Designing a small binder for ribosomal protein uS15c

A protein surface rich in arginine and lysine poses an awkward chemical problem. Its positive charges invite acidic partners, but every charged group drawn into an interface has to give up some of its water. The site considered here, on small ribosomal subunit protein uS15c from Aneura mirabilis, mixes such charges with aromatic and aliphatic side chains, so a binder has to balance charge pairing against nonpolar contact. All structures and binding outcomes described here are computed, not measured.

Target sequence: MHRNDFTCFTQSVYTKKDGSVESQICCLTNRIVKLTRHFQTHRKDYSSQRGLWKILGRRKRLLIYLLQTDAIGYRDLTTQLKIRKLKKK

Starting binder, a miniprotein of 94 residues: SEDDLDQVAYVDIDLDGNIIADGFGEKVSEESRRIFLSILKKAAAYMRENGLSAEVLDEFVDELEDYLYEVVKAGGELTEEAAERLLRDFLAQQ

Computed backbone of the complex, before any changes:
């Protein structure tokens, strides 16, 4: 049984659906938060640390895609999830 | 793939000093990681006490991440002295 993702948030994107880019970013963010807390008590879990870095990379690629396709949705989602905005060049 | 990220660290930190997310690439030493997080907590505390915004903190995080990327590419490590200098120089521009 899957836990309800009550921390996933679509306030700025009212038509968000399962499998959408926004939903995927939200789920990855929840996993990042959980793994970050895990490392606060399990410093030597290098396998989980590698997994966390891969998840961060996947989320960054989705954020780049969302910024390119829906800049307003990107801004709303990153603000809601407290994700640092992608760096300008 | 993670190889096309052009970064070796990602950290989300708030003005209260809470680490919300942190990931470090395999080439980042434990000492560099500790220094990186320590200087970010100092920066957050300074900015909170001086009324600077979370956006300013995020800009410093971006600069520190870029610095770490270049140092690691050159085969080096982040030192406490370098981290403190970077924060000092950043704040002088604010």
């Amino acid at each position: 049984m899957h836990r309800n993702d009550f921390t996933c948030f679509t306030q700025s994107v009212y038509t968000k659906k399962d499998g959408s880019v926004e939903s995927q970013i939200c789920c990855l963010t929840n996993r990042i938060v959980k793994l970050t807390r895990h490392f606060q008590t399990h410093r030597k879990d290098y396998s989980s640390q590698r997994g966390l870095w891969k998840i961060l990379g996947r989320r960054k690629r989705l954020l780049i895609y969302l910024l390119q396709t829906d800049a307003i949705g990107y801004r709303d989602l990153t603000t809601q999830l407290k994700i640092r905005k992608l760096k300008k060049k | 793939s993670e190889d096309d990220l052009d970064q070796v660290a990602y950290v989300d930190i708030d003005l209260d000093g809470n680490i919300i997310a942190d990931g470090f690439g395999e080439k980042v030493s434990e000492e560099s990681r500790r220094i990186f997080l320590s200087i970010l907590k100092k920066a957050a505390a300074y900015m909170r006490e001086n009324g600077l915004s979370a956006e300013v903190l995020d800009e410093f995080v971006d600069e520190l991440e870029d610095y770490l990327y270049e140092v690691v590419k050159a085969g080096g490590e982040l030192t406490e002295e370098a981290a403190e200098r970077l924060l000092r120089d950043f704040l002088a521009q604010q």

In the starting model, the binder's N-terminal loop lies along a target helix bearing Trp53, Gly57, Lys60 and Arg61. Binder Tyr10, on the first strand, meets target Leu56 and Arg59, and acids on the binder's second helix face target Arg84 and Lys87. Each trial alters the template, meaning the best design up to that point, and is judged against it.

Trial 1. If the binder takes on Asp4Leu/Ile20Tyr, its engagement with the target will likely be enhanced. Asp4, in the N-terminal loop, only grazes target Arg61, whereas leucine settles against Trp53, Leu56, Gly57 and Lys60, and its binder neighbor Leu5 loses its grip there. On the second strand, Ile20 brushes target Val33 and Thr36, while tyrosine lies against Lys82 and hydrogen-bonds to it. Either change could account for the gain, and both enter the template.

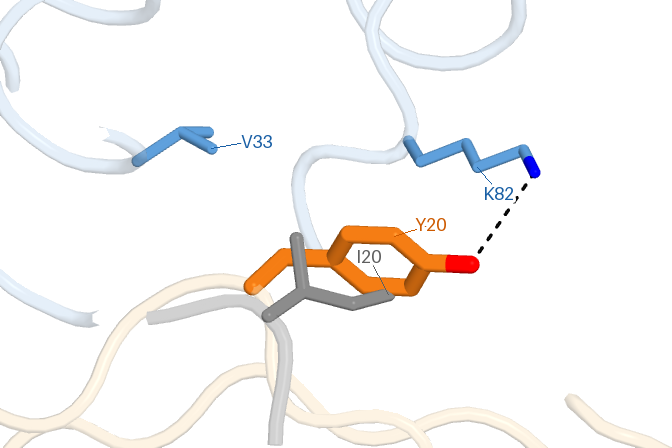
Ile20Tyr with target Val33 and Lys82, showing the old side chain in gray, the new one in orange and target residues in blue. Throughout, dashed lines are the polar contacts of just the one model drawn; the text goes by what most predictions agree on, which may be fewer bonds.

Trial 2. When you put Val61Asn/Glu65Trp into the binder, predicted affinity falls sharply. Both positions lie on the second helix, where Val61 rests against target Arg84 and Glu65 forms a salt bridge with it. The variant cannot be placed reliably on the target, so its contacts are unknown. Removing a nonpolar support and a countercharge together plausibly spoils the arginine's seat. The template stays.

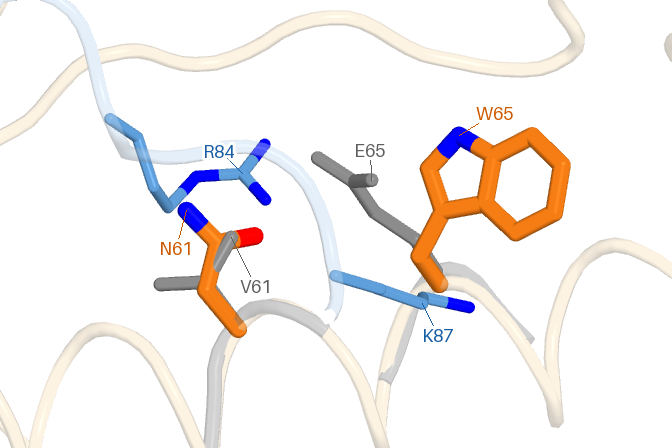
Val61Asn/Glu65Trp laid onto the earlier design's pose, with target Arg84 and Lys87.

Trial 3. With Val8Leu/Glu26Asp, the binder is expected to bind less tightly. Loop position 8 only skims target Trp53 with either side chain. Glu26, in another loop, forms a salt bridge with target Arg50, while the shorter aspartate merely brushes Tyr46, Gln49 and Arg50. That lost bridge is the visible difference, but it need not be the cause, since two positions change at once. Neither change is kept.

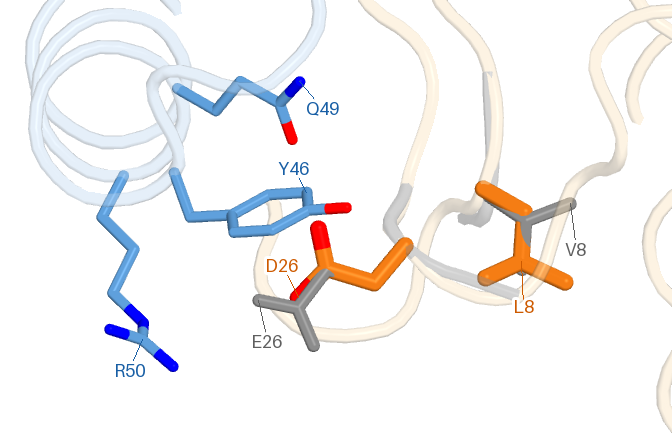
Val8Leu/Glu26Asp, with the old binder laid onto the new pose, beside target Tyr46, Gln49 and Arg50.

Trial 4. Leu4Glu leaves the binder's predicted hold looser than the template's. Glutamate abandons the leucine's place on target Trp53, Leu56, Gly57 and Lys60 and only grazes Arg61. Binder Leu5 moves onto the vacated patch, and Tyr10 loses contact with target Arg84. A carboxylate probably suits this largely nonpolar spot poorly, despite the basic residues nearby. Leu4 remains.

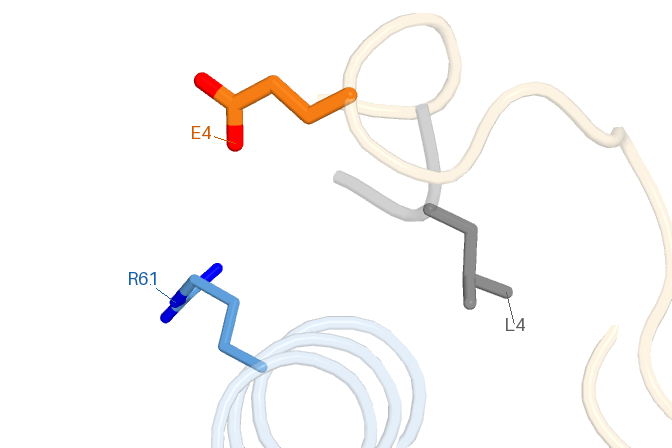
Leu4Glu near target Arg61, with the old binder laid onto the new pose.

Trial 5. In the Ala21Val/Arg33Tyr variant, predicted recognition of the target is much poorer. Ala21, on the second strand, sits lightly by target Ile32, Thr36 and Leu56. Arg33, on the first helix, leans on target Phe39, close to the like-charged Arg43. Neither replacement keeps a lasting contact, and the binder shifts, breaking the bonds from its Gln7 to target Lys60 and from its Asp12 to Arg84. Branched valine may crowd the alanine's space, though tyrosine could equally be responsible. Both are dropped.

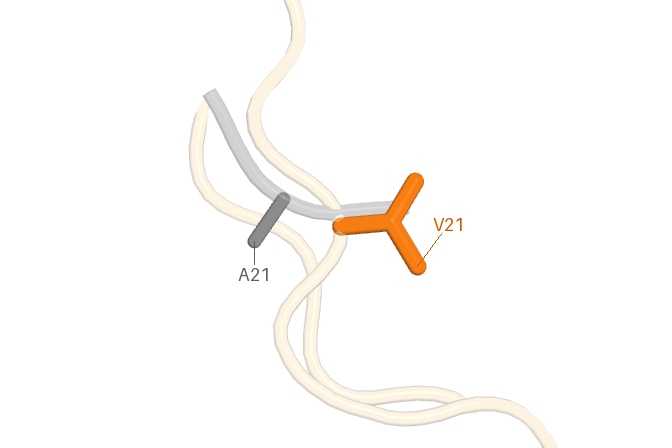
Ala21Val, with the old binder laid onto the new pose and no target residue close enough to draw.

Trial 6. The change is Glu26Val, and the predicted verdict is roughly neutral for binding. Valine cannot make the glutamate's salt bridge to target Arg50, finds no consistent partner, and the binder moves somewhat. The bridge therefore seems dispensable, and its loss alone is a weak explanation for trial 3. With nothing gained, the template keeps Glu26.

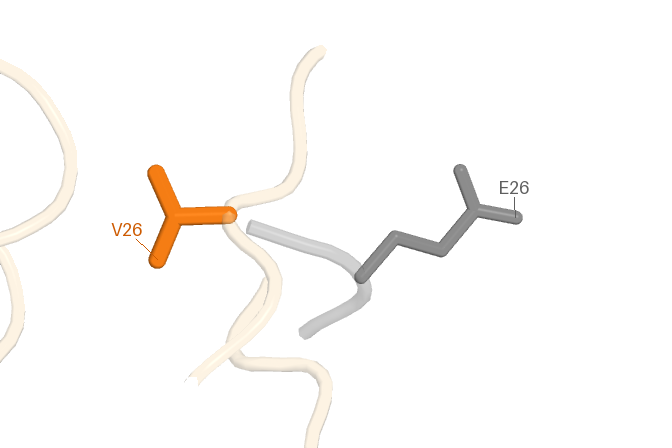
Glu26Val, with the old binder laid onto the new pose and no target residue within drawing range.

Trial 7. If the binder takes on Leu4Asp/Asp66Leu, its engagement will likely be badly impaired. Aspartate at position 4 only skims target Gly57 and Lys60, and binder Leu5 moves against Lys60. On the second helix, leucine gives up Asp66's salt bridge to target Lys87 without finding another partner. As in trial 4, binder Tyr10 leaves target Arg84. The result fits a dislike of acid at position 4, although Asp66Leu may add to the damage. The template is unchanged.

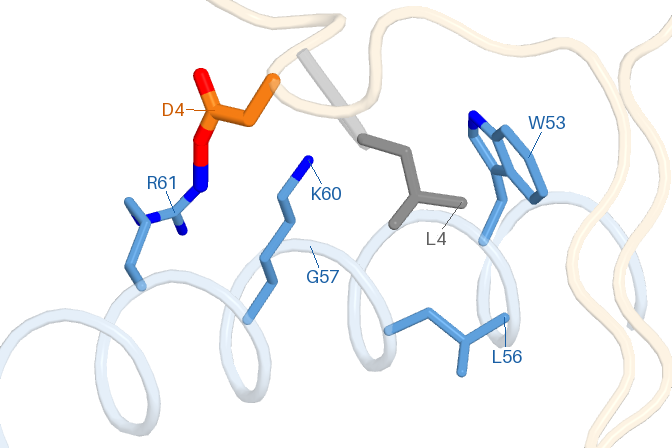
Leu4Asp with target Trp53, Leu56, Gly57, Lys60 and Arg61.

Trial 8. When you put Gln7Leu/Ala21Leu into the binder, computed affinity drops steeply. Gln7, in the N-terminal loop, hydrogen-bonds to target Lys60, which a leucine side chain cannot do. Ala21 again grows larger beside target Ile32, Thr36 and Leu56. No dependable binding geometry emerges. Together with trial 5, this suggests little room at position 21, but neither trial tests that position alone. Both changes are discarded.

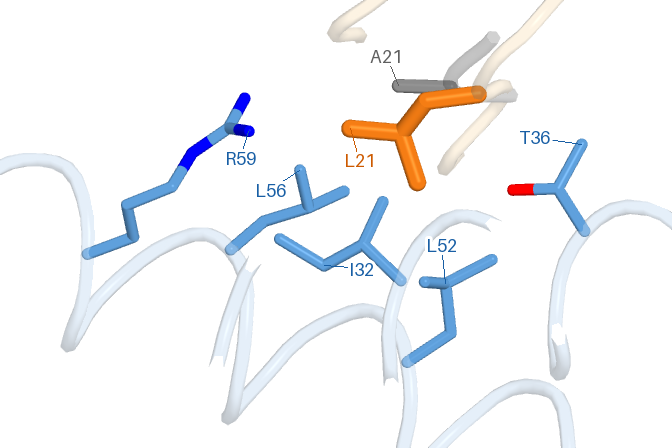
Ala21Leu laid onto the earlier design's pose, with target Ile32, Thr36, Leu52, Leu56 and Arg59.

Trial 9. With Glu2Tyr/Asp66Trp, the binder is expected to bind far less tightly. In this template Glu2, near the chain's start, has no stable partner, while Asp66 pairs with target Lys87. The variant's position on the target is too uncertain to read contacts from. Swapping two acids for bulky rings may weaken attraction to the basic surface or obstruct the fit. Neither is carried forward.

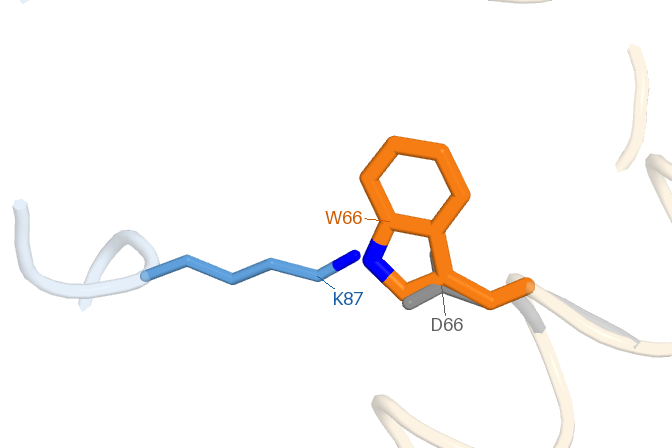
Asp66Trp laid onto the earlier design's pose, beside target Lys87.

Trial 10. Asp22Leu leaves the binder's modelled hold tighter than the template's. This second-strand position hydrogen-bonds to target Thr36 through its backbone, so the bond survives the swap. Elsewhere, binder Arg33 moves away from target Arg43 and hydrogen-bonds to Gln49, while binder Tyr10 loses its contact with target Arg84 and Asp12 loses its salt bridge there. The gain may come from relieving like-charge repulsion, or from no longer holding an unpaired carboxylate at the interface. Leu22 joins the template.

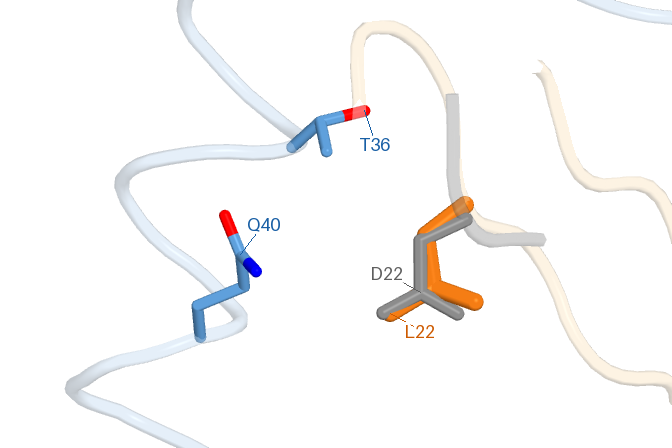
Asp22Leu with target Thr36 and Gln40.

Trial 11. In the Asp62Asn variant, predicted recognition is essentially intact. Asp62, on the second helix, forms a salt bridge with target Arg84 and rests against Lys87. The similarly shaped asparagine keeps the Lys87 contact and hydrogen-bonds to Arg84 instead. A neutral polar group seems sufficient, perhaps because binder Glu65 still supplies a countercharge. The template retains Asp62.

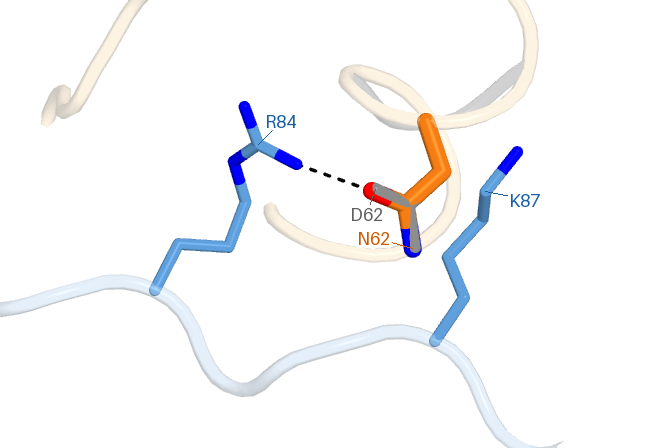
Asp62Asn with target Arg84 and Lys87.

Trial 12. The change is Leu5Glu/Phe24Tyr, and the predicted verdict is stabilizing for binding. Loop position 5 only grazes target Lys60 before and after, and second-strand position 24 likewise only skims Trp53. These contacts do not explain the gain. An extra acid near a basic helix could help at a distance, but the two changes are not separated. Both enter the template.

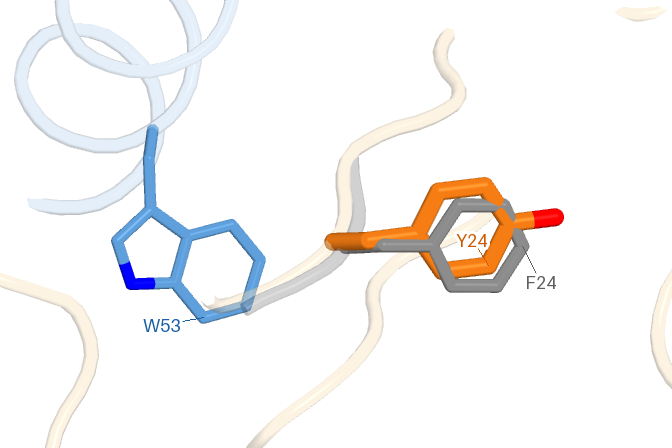
Phe24Tyr beside target Trp53.

Trial 13. If the binder takes on Ile19Leu/Asp66Glu, its engagement will likely be preserved. Either isomer at loop position 19 lightly touches target Thr36 and Gln40. Glutamate at position 66 keeps the negative charge, but the salt bridge to target Lys87 fades to a glancing contact. That exact pairing thus appears unnecessary, and any cost of leucine or tryptophan here may lie in lost charge or added nonpolar bulk. The template stands.

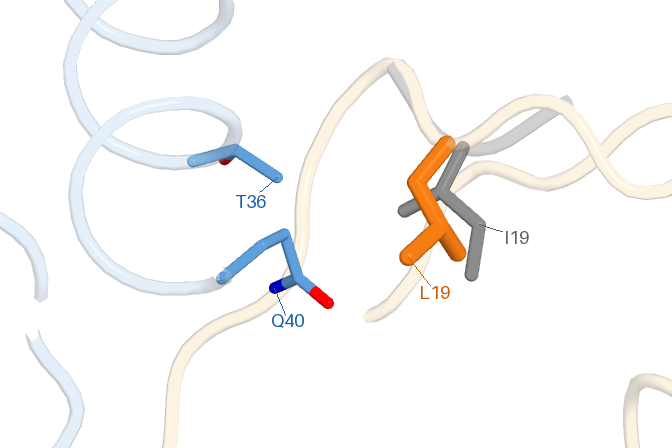
Ile19Leu with target Thr36 and Gln40.

Trial 14. When you put Leu4Ala into the binder, predicted affinity holds about level. Alanine loses the leucine's contacts with target Trp53, Leu56, Gly57 and Lys60. Binder Asp3 also leaves Trp53, while Gln7 moves against it. The loop can apparently compensate for a small neutral residue, so the penalty in trial 4 may reflect the acid more than the missing leucine, although the template has changed since then. Leu4 stays.

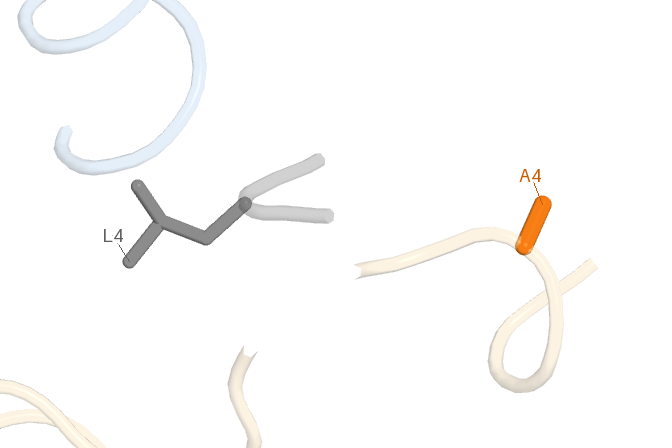
Leu4Ala, with the old binder laid onto the new pose and no target residue near enough to show.

Trial 15. With Ile19Lys/Leu22Gln, the binder is expected to bind less tightly. It adopts a different orientation, losing both Ile19's light touch on target Thr36 and Gln40 and the backbone hydrogen bond from position 22 to Thr36. Lysine adds positive charge against a basic target, and glutamine makes position 22 polar again, so either could be unfavorable. Both are set aside.

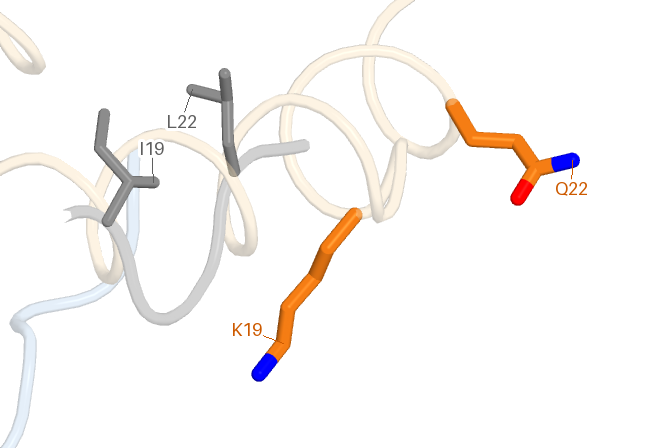
Ile19Lys/Leu22Gln, with the old binder laid onto the new pose and no target residue close enough to draw.

Trial 16. Glu30Gln leaves the binder's predicted hold much as it was. Glu30, on the first helix, only brushes target Arg43 and Tyr46, and glutamine makes no persistent contact. An acid at the rim that forms no salt bridge probably contributes little. The template keeps Glu30.

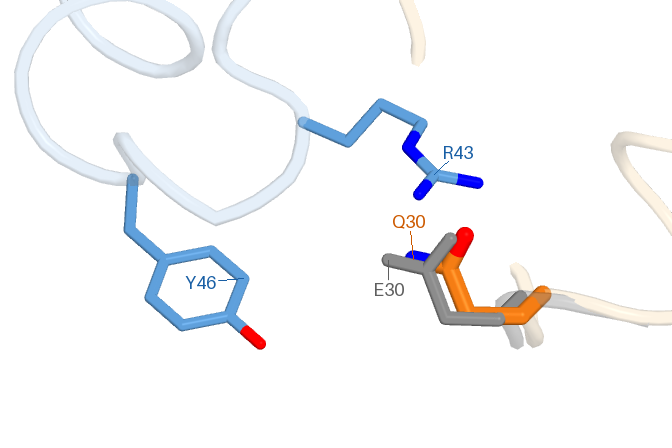
Glu30Gln with target Arg43 and Tyr46.

Trial 17. In the Asp3Gln/Glu65Trp variant, modelled recognition is far poorer. Asp3, in the N-terminal loop, lies against target Trp53, a contact that glutamine loses. Tryptophan at position 65 rests against target Arg84 but cannot replace the salt bridge, and the binder sits differently overall. This echoes trial 2 and suggests that Arg84 prefers an acid here, though Glu65Trp is not isolated in either case. Neither change is adopted.

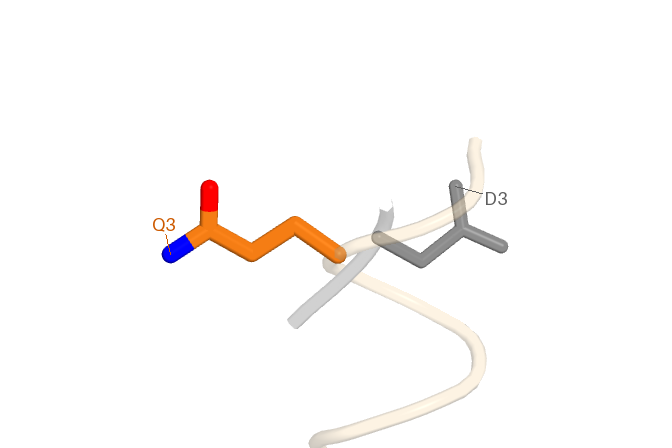
Asp3Gln, with the old binder laid onto the new pose and no target residue within drawing range.

Trial 18. The change is Asp3Asn/Ala9Arg, and the predicted verdict is strongly destabilizing for binding. Asparagine loses Asp3's contact with target Trp53, and first-strand position 9 only grazes that ring as either alanine or arginine. Binder Leu4 also lifts away from target Leu56, Gly57 and Lys60. Both changes make the binder more positive, which may push its loop off the basic helix. The template is retained.

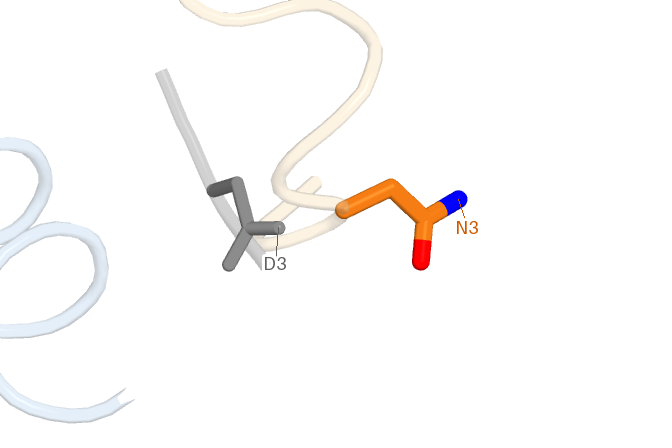
Asp3Asn, with the old binder laid onto the new pose and no target residue near enough to show.

Trial 19. If the binder takes on Glu2Thr/Ile19Leu, its engagement will likely be about the same. In the present template, Glu2 hydrogen-bonds to target Arg61 through its backbone, whereas threonine only skims Trp53, Lys54, Gly57 and Arg61. Leu19 again keeps the light touch on target Thr36 and Gln40. Neither that hydrogen bond nor the acid at position 2 seems essential, and the template stays as it is.

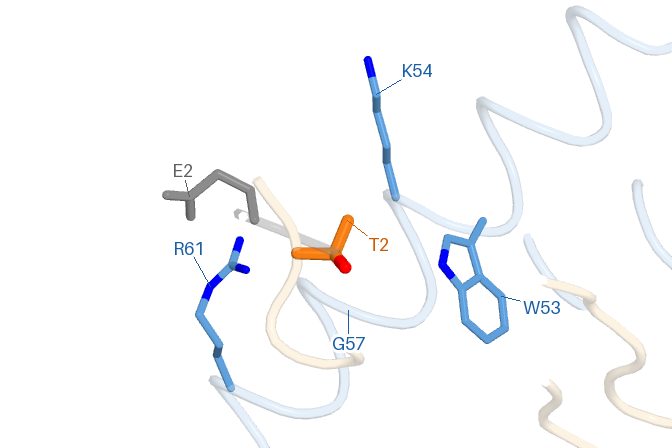
Glu2Thr with target Trp53, Lys54, Gly57 and Arg61.

The best design overall is the template from trial 12, carrying Asp4Leu/Leu5Glu/Ile20Tyr/Asp22Leu/Phe24Tyr. It is predicted to bind far better than the starting binder, and its interface is modelled with confidence.

Final binder: SEDLEDQVAYVDIDLDGNIYALGYGEKVSEESRRIFLSILKKAAAYMRENGLSAEVLDEFVDELEDYLYEVVKAGGELTEEAAERLLRDFLAQQ

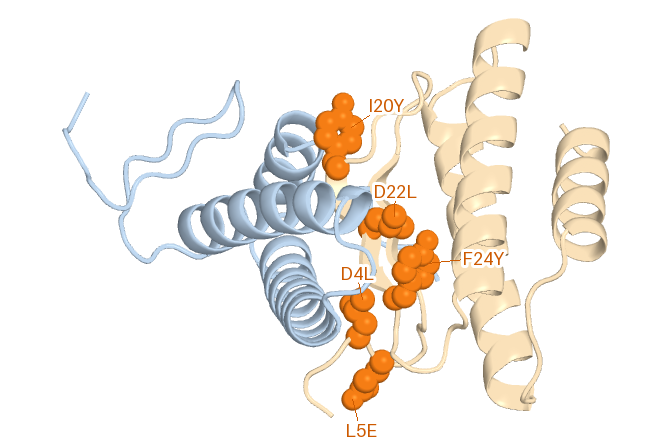
The whole final complex, with the target in pale blue, the binder in pale orange and side chains that differ from the start as orange spheres.

What does this target want from a binder? Along the helix bearing target Trp53 and Lys60, the predictions favor an uncharged residue at binder position 4, where leucine fills the patch and alanine is tolerated. They also favor keeping Asp3 against Trp53 and Gln7 bonded to Lys60, though both are changed only in pairs. On the strands, they favor leucine over aspartate at position 22, with its backbone bonded to target Thr36, and probably a small residue at 21. Binder Tyr20 lies against target Lys82, while binder Tyr10 and Asp12 engage Arg59 and are never varied.

Around target Arg84, the predictions favor retaining the binder's nonpolar Val61 and acidic Glu65, with aspartate or asparagine at 62 and an acid at 66 near target Lys87. Individual salt bridges, such as binder Glu26's to target Arg50, can be expendable. The features to avoid are an acid at position 4 and, on the less certain evidence of paired changes, larger side chains at 21, tryptophan at 65, bulky nonpolar residues at 66, and added positive charge at 9 or 19.